The target is a fungal NAD(P)-binding protein.

Target sequence: MPTVLVVGATRGLGLELVKQYAARGDTVYGTARSNKPQKTPNSINWIDGIDIAEESAGEKLAKSLDGSHKLDIVILAAGYFGFETFDKPDFEKELLMYKTSAVGPVFIVHHLFKAGLLAKGSKVIIVSSESGSITLRHESEGGGNYGHHASKAASNMVGKLLSLDLKEHGVAVGLVHPAFMRTEMTKGVGFDKYWDAGGAVTPDVSAKSLIEFVDTFDISKTGQYWAPRGPDDIGNAEHVLGPKDQLSTPLQLPW

Starting binder sequence: DDEDMDFYEMQEFFFSNPKLAKVAKKTLKEIEKSPKGKKLTSQSILFIIMMAAYEELEKMEKQ

Structure prediction before any mutation:
Amino acid sequence: MPTVLVVGATRGLGLELVKQYAARGDTVYGTARSNKPQKTPNSINWIDGIDIAEESAGEKLAKSLDGSHKLDIVILAAGYFGFETFDKPDFEKELLMYKTSAVGPVFIVHHLFKAGLLAKGSKVIIVSSESGSITLRHESEGGGNYGHHASKAASNMVGKLLSLDLKEHGVAVGLVHPAFMRTEMTKGVGFDKYWDAGGAVTPDVSAKSLIEFVDTFDISKTGQYWAPRGPDDIGNAEHVLGPKDQLSTPLQLPW
Amino acid sequence: DDEDMDFYEMQEFFFSNPKLAKVAKKTLKEIEKSPKGKKLTSQSILFIIMMAAYEELEKMEKQ
């Protein structure tokens, strides 16, 4: 039975990950910044007080875990999003996006490895985004959202560098664009005519696809950047990569 | 405790609020009337209507 750690597990994708891994019978740890969610399976082991944007998070997390047990799967699912335009950039939101998506992951992985919790066969998955791909940026989308795009590009570099440092130890590191999530509530504003195949994409659907992908991910793919749901969840895929029916699912993403 | 919302949570928050949903719906109709709007991806359209809702929320909070 794999031992799974999800960092940023109290809502959204992270919460669905811990629920679905637990339903599978895995040993599951989830982190919360403050308090665990009220309605979760009792089998999930919660670690409170973990904020990936804080330097101390990695050390606290490592101390809370039993150092005698290797983590088989670590998913860094914590994220923060703030809107920006060229005319209204947001300095503090950008800093928080960088800390959450790029700086924090380095310290989490460093302390987990230093504590002996990552070893041969462990895999670390960083939840990035296709928005972090420079290649996938296309004129049709315009600019803006500087912190979001730039921090996810920084995530990609961090994941690549971690993969280079950890390869000799047999620890795989990957980056994922889990999905372009869109709620069924978008139907009320008329957006449902713009849903791609598959309709609404909710955190439970995204988590299911990610778990299946992670099961196939190993050291042979270390340092790679993937979309488990393929091109359908990538708005610029056809503009940049060519016809959808010639692209695979899962899809390896360009930087 | 986890008061910061991600993009998916923002969708649920904005589109469950009648005033913010009305702004998003109006913005979508404007996009649909525009020649430029017909060239936008679904992803770009969602970001634009979400940005409109976000701007309306900020106006409401500034008083």

Every structure and binding verdict here comes from computation, not experiment.

Mutant 1 is F14K+F47N. Binder F14, in helix 1, and F47, in helix 4, only graze target F83. What verdict would you predict for binding?

Result: Unfavourable; predicted binding goes down. K14 packs on target F83 and N47 still grazes it, while binder F15 loses target M185. Charge beside an aromatic ring may be costly, but neither mutation is tested alone.

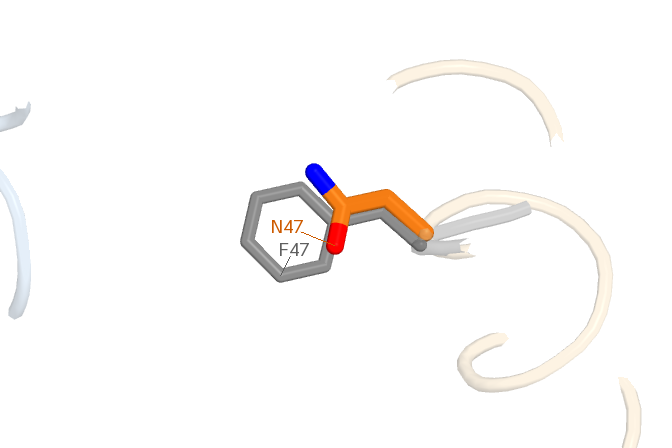
F47N, with no target residue close enough to draw; close-ups show old side chains gray, new ones orange and target residues blue. In every panel, a dashed line is a polar contact in that particular model; a bond that most other predictions lack is treated as absent in the text.

Mutant 2 is Y8Q+E32L. Binder Y8, in helix 1, covers target M181, R182, T183, T202 and P203. Binder E32, in helix 2, salt-bridges to target K193 and hydrogen-bonds to Y194. Could these mutations tighten the modelled hold?

Result: No, a looser hold is predicted. Q8 keeps only target M181. L32 packs on target Y194 but cannot make polar bonds, a plausible source of the loss.

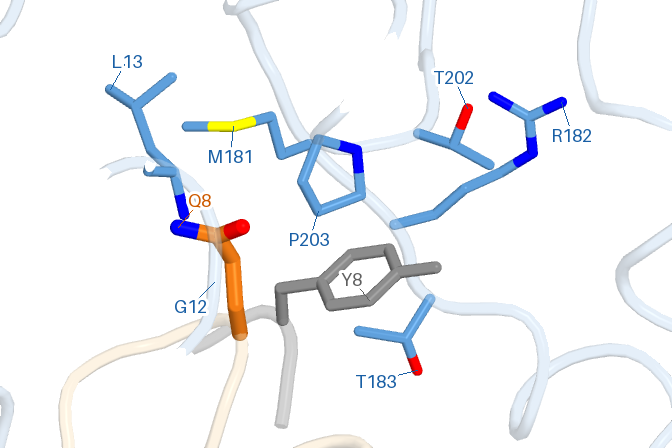
Y8Q with target M181, R182, T183, T202 and P203.

Mutant 3 is E32R+S44P. Binder E32 bonds with target K193 and Y194, while S44, in helix 4, skims target S140 and E141. Is the pair predicted to be favourable or unfavourable?

Result: Neither; the prediction looks neutral. P44 makes no lasting contact. R32 puts a like charge near target K193 yet still hydrogen-bonds to Y194, suggesting that this bond matters more than the salt bridge.

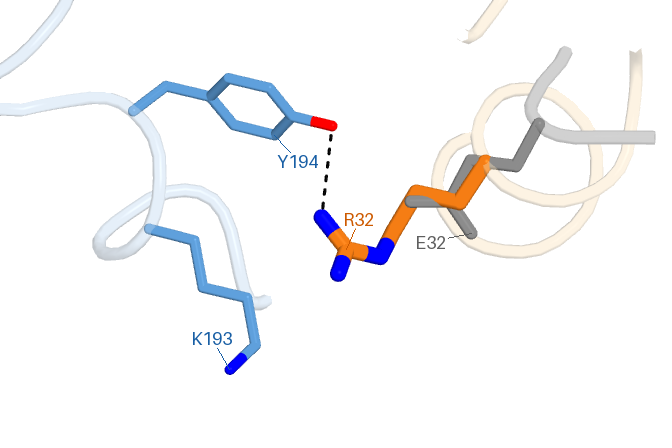
E32R with target K193 and Y194.

Mutant 4 is D2P+L28W+L46R. Binder D2, in the opening loop, bonds with target T10 and R11. Binder L28, in helix 2, rests on target G190 and Y194, and L46, in helix 4, on target F180 and F191. How should this mutant bind in the model, compared with the running best?

Result: It is predicted to bind much as the starting design does. P2 gives up the polar bonds, W28 packs on target F191 and Y194, and R46 lies against target F180 and W195. Tryptophan may supply the cover for F191 that position 46 loses.

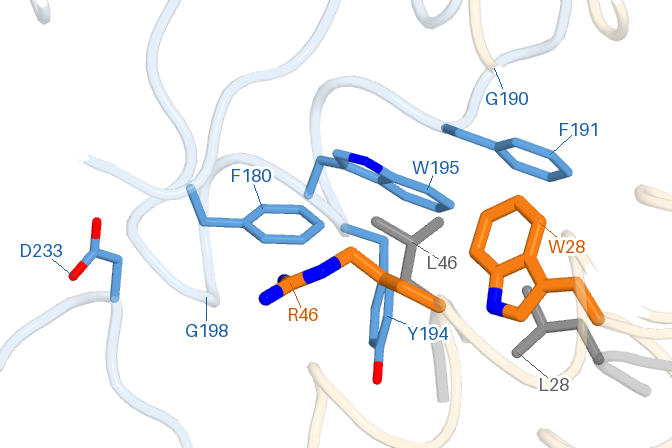
L46R and L28W with target F180, F191, Y194 and W195.

Mutant 5 is D6W+I49F. Binder D6, just before helix 1, brushes target R11, and I49, in helix 4, packs on target F191. Is predicted affinity likely to rise or fall?

Result: It is likely to fall sharply, and the model finds no reliable binding position. Both replacements are bulkier and might crowd the interface, but there are no trustworthy contacts to check.

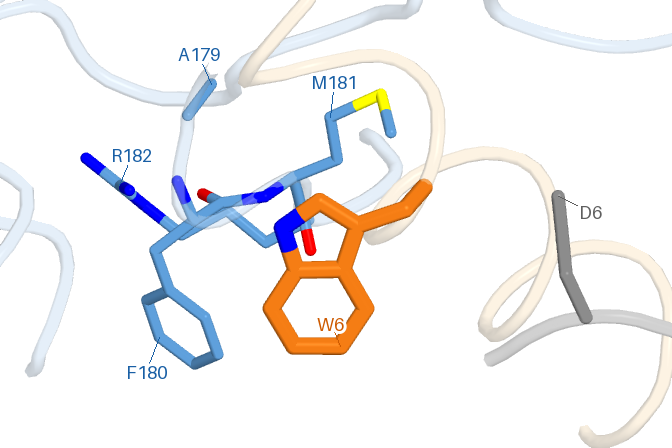
D6W, laid onto the earlier design's pose, with target A179, F180, M181 and R182.

Mutant 6 is D2L+Y8E+Y54A. Binder D2 bonds with target T10 and R11, and Y8 covers the target patch around M181 and P203. Binder Y54, in helix 4, packs on target F83 and hydrogen-bonds to K93. What is your verdict on predicted binding?

Result: Favourable; predicted binding goes up, and all three mutations enter the running best. L2 and A54 hardly reach the target, and E8 keeps target M181 and T183. Binder D6 gains a salt bridge to target R11, and binder Q11 gains packing on target R182 and a hydrogen bond to T183. Helix 1 may sit better, though no single mutation can be credited.

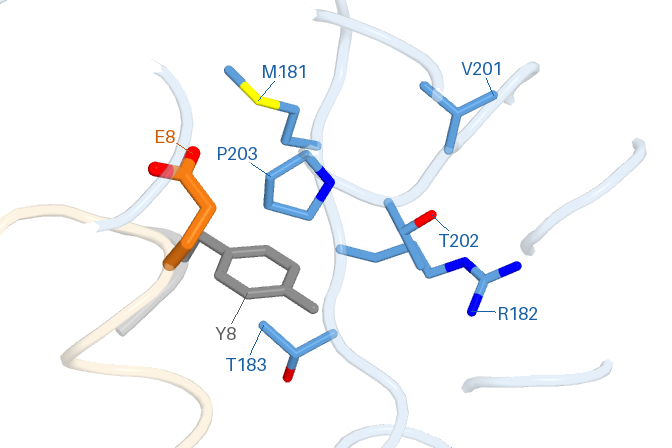
Y8E with target M181, R182, T183, T202 and P203.

Mutant 7 is L28F+I49V. Binder L28 lies on target G190 and Y194, and binder I49 on target F191. Could the pair give a tighter predicted hold?

Result: No, a far looser hold is predicted, with no dependable pose. Position 28 accepted tryptophan in mutant 4, so suspicion falls on V49, which may be too short to cover target F191.

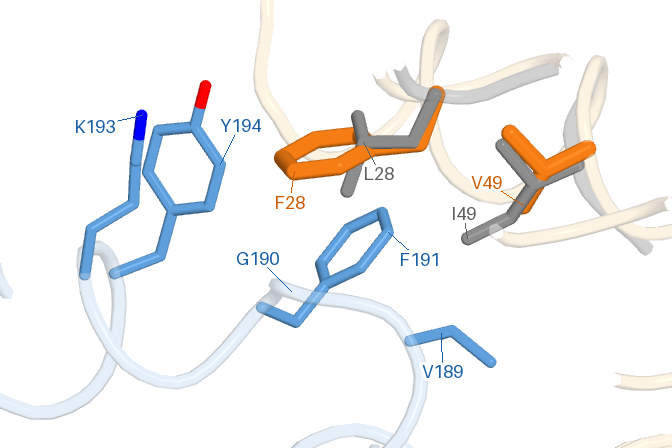
L28F and I49V with target G190, F191 and Y194.

Mutant 8 is E8M+E12Y+M51W. In helix 1, binder E8 touches target M181 and T183, while E12 hydrogen-bonds to target T183 and packs on M185. Binder M51, in helix 4, meets target F83 and T85. Would you expect a favourable or unfavourable effect?

Result: Strongly unfavourable in the prediction. M8 adds target P203 and W51 keeps methionine's partners, but Y12 loses target T183. That threonine may need a polar partner more than extra bulk nearby.

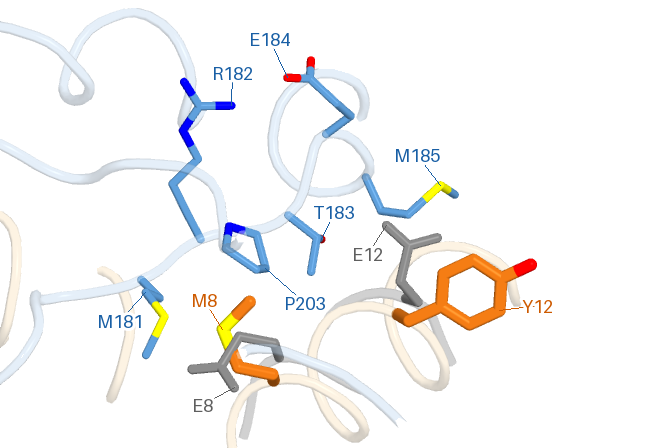
E8M and E12Y with target M181, T183, M185 and P203.

Mutant 9 is F47N+M51Q. In the running best, binder F47 packs on target F81, and M51 on target F83 and T85. How does this mutant's predicted binding compare?

Result: It is predicted to bind more tightly, and both mutations join the running best. N47 only skims target F83, and Q51 packs on F83 alone, so the contacts do not explain the gain. F47N also appeared in mutant 1, so its companion mutation or background evidently matters.

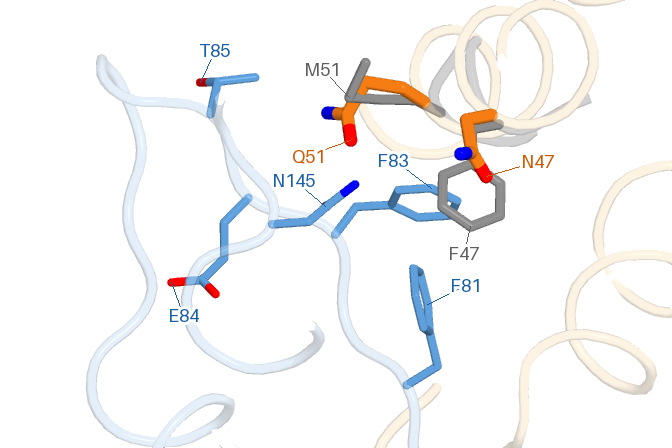
M51Q and F47N with target F81, F83 and T85.

Mutant 10 is L46K+M50H. In helix 4, binder L46 packs on target F180 and F191, and M50 on target F83. Is a gain or loss of affinity expected?

Result: A large loss is expected, and no convincing complex emerges. Placing two polar groups against aromatic surfaces may be too costly, although arginine at 46 was tolerated in mutant 4.

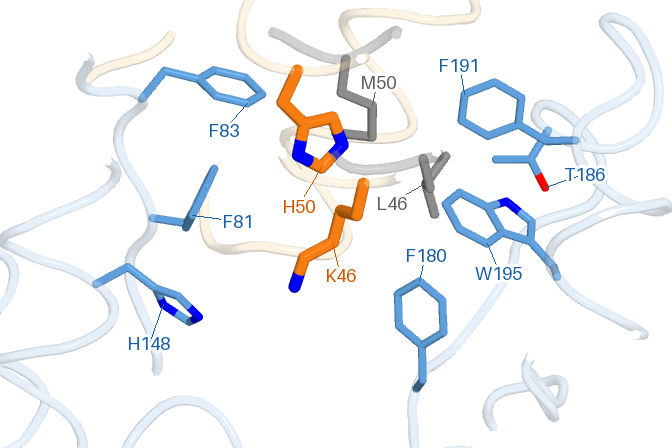
L46K and M50H with target F83, F180 and F191.

Mutant 11 is F7Y+Q43N. Binder F7, in helix 1, packs on target F81 and F83. Binder Q43, in helix 4, rests on target F180 and hydrogen-bonds to the backbone of G198 and D233. What verdict do you predict?

Result: Unfavourable; predicted binding drops steeply. Y7 keeps only target F81, and the shorter N43 bonds to the backbone of target G235 instead. Binder Q11 and E12 lose their packing on target T183, so these small changes may unseat helix 1.

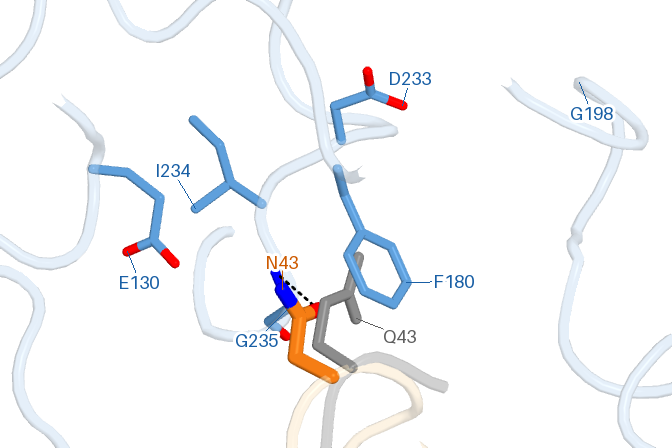
Q43N with target F180, G198, D233 and G235.

Mutant 12 is L40M+S42P. Binder L40, in a loop, grazes target S140. Binder S42, in helix 4, packs on target Y194 and hydrogen-bonds to the backbone of Y194 and G198. Could the modelled hold tighten?

Result: No, the predicted hold stays similar. M40 finds no stable partner. P42 packs on target Y194, A197 and G198, perhaps making up for serine's lost bonds.

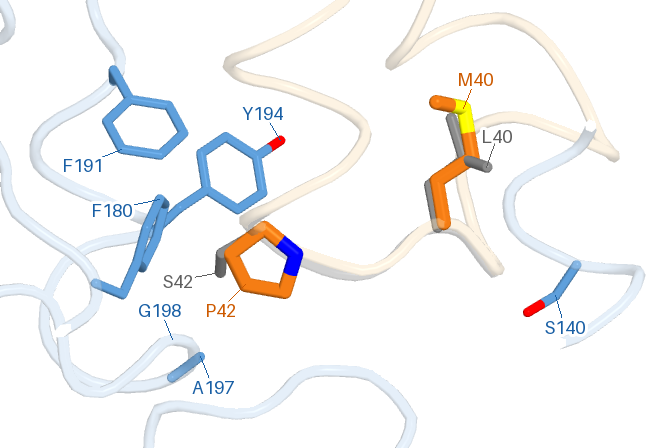
S42P and L40M with target S140, Y194, A197 and G198.

Mutant 13 is M10W+L40A+L46M. Binder M10, in helix 1, packs on target F81 and F83, L40 skims target S140, and L46 sits on target F180 and F191. Is the predicted effect favourable or unfavourable?

Result: Very unfavourable, by prediction. All three keep their partners, with W10 adding a hydrogen bond to the backbone of target F81 and M46 reaching target T186. Binder Q11, however, loses its packing on target R182 and T183, possibly because tryptophan displaces helix 1.

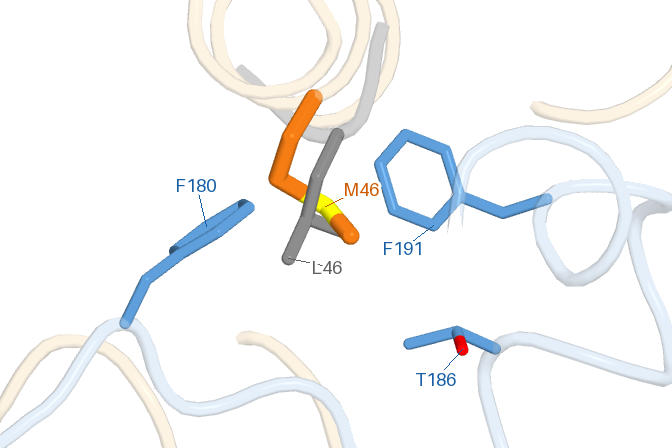
L46M with target F180, T186 and F191.

Mutant 14 is Q43I+L46E+I49S. Binder Q43 bonds to the backbone of target G198 and D233, L46 packs on target F180 and F191, and I49 on F191. How should binding compare with the running best in the model?

Result: It is predicted to be much weaker, without a credible pose. Helix 4 probably has the wrong chemistry on both counts: nonpolar where it made hydrogen bonds, and polar where it covered aromatic rings.

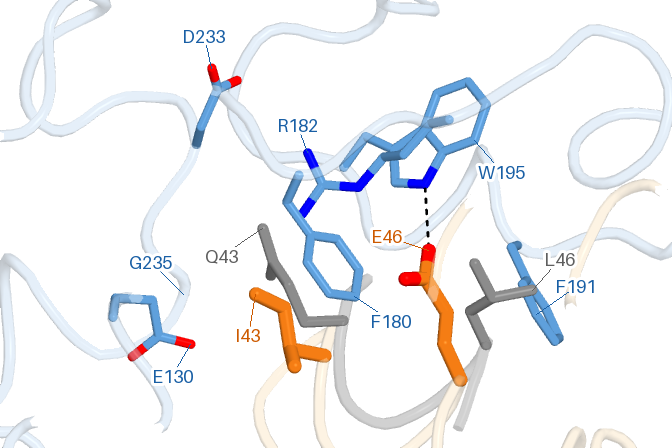
Q43I and L46E with target F180, F191 and D233.

Mutant 15 is M10Q+L40M. Binder M10 lies against target F81 and F83, and L40 brushes target S140. Is modelled affinity likely to be gained or lost?

Result: Likely neither; predicted affinity holds. M40 again has no steady contact. Q10 trades packing for a hydrogen bond to the backbone of target F81, apparently an even exchange for a side chain of similar size.

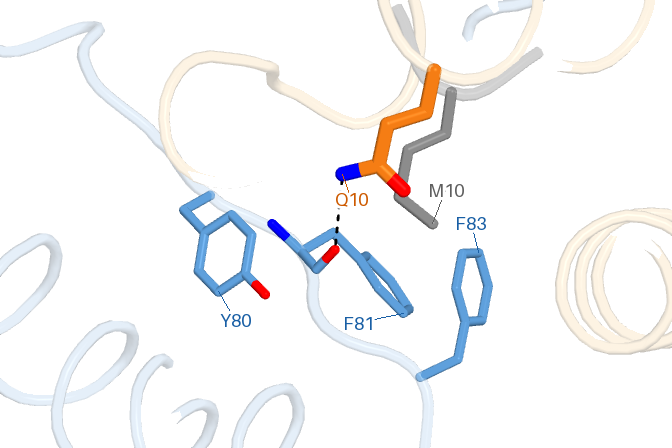
M10Q with target Y80, F81 and F83.

Mutant 16 is M5A+E32P. Binder M5, in the opening loop, makes a backbone-to-backbone hydrogen bond with target F81. Binder E32 bonds with target K193 and Y194. What is your verdict on predicted binding?

Result: Unfavourable; predicted binding goes down. A5 loses the backbone bond and P32 loses steady contact with the target. Proline may also distort helix 2, and as in mutant 2, the hydrogen bond to target Y194 disappears.

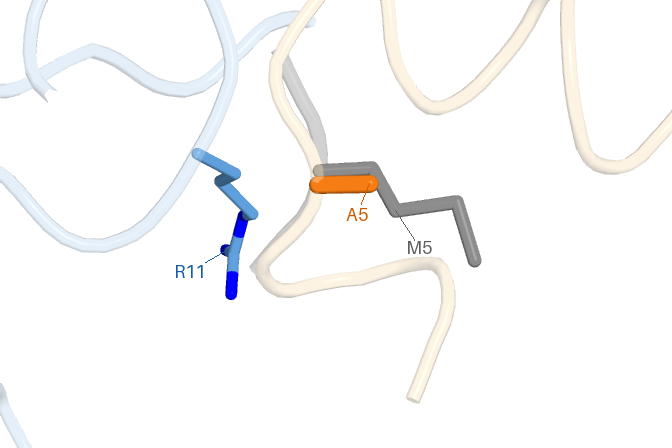
M5A with target R11.

The overall best is mutant 9, which carries D2L+Y8E+F47N+M51Q+Y54A. It has a confidently modelled interface and is predicted to bind far better than the starting design.

Final binder sequence: DLEDMDFEEMQEFFFSNPKLAKVAKKTLKEIEKSPKGKKLTSQSILNIIMQAAAEELEKMEKQ

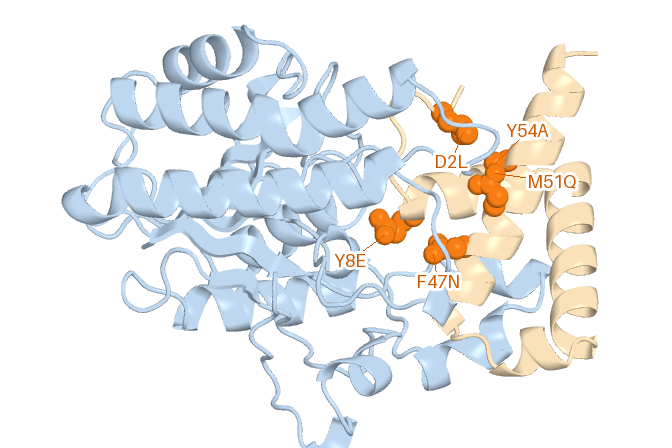
The final complex, with the target pale blue, the binder pale orange and side chains that differ from the start as orange spheres.

The predictions favor nonpolar cover for the target's aromatic surfaces: binder F7 and M50 at the F81 and F83 patch, and binder L28, I45, L46 and I49 across F180, F191 and Y194. They also favor well-placed polar partners: binder Q11 and E12 at target T183, Q43 reaching the target backbone, and a hydrogen bond donor or acceptor at 32 for target Y194. Acidic binder D4 and E9 pair with target R33 and R11, though neither is mutated here.

Binder positions 2, 8, 47, 51 and 54 can do without their original contacts, and 40, 42 and 44 tolerate some change. The predictions argue against replacing I49, shortening Q43, making both 46 and 50 polar, or adding bulk that disturbs helix 1 at target T183. Since every mutant combines mutations, these preferences remain inferences.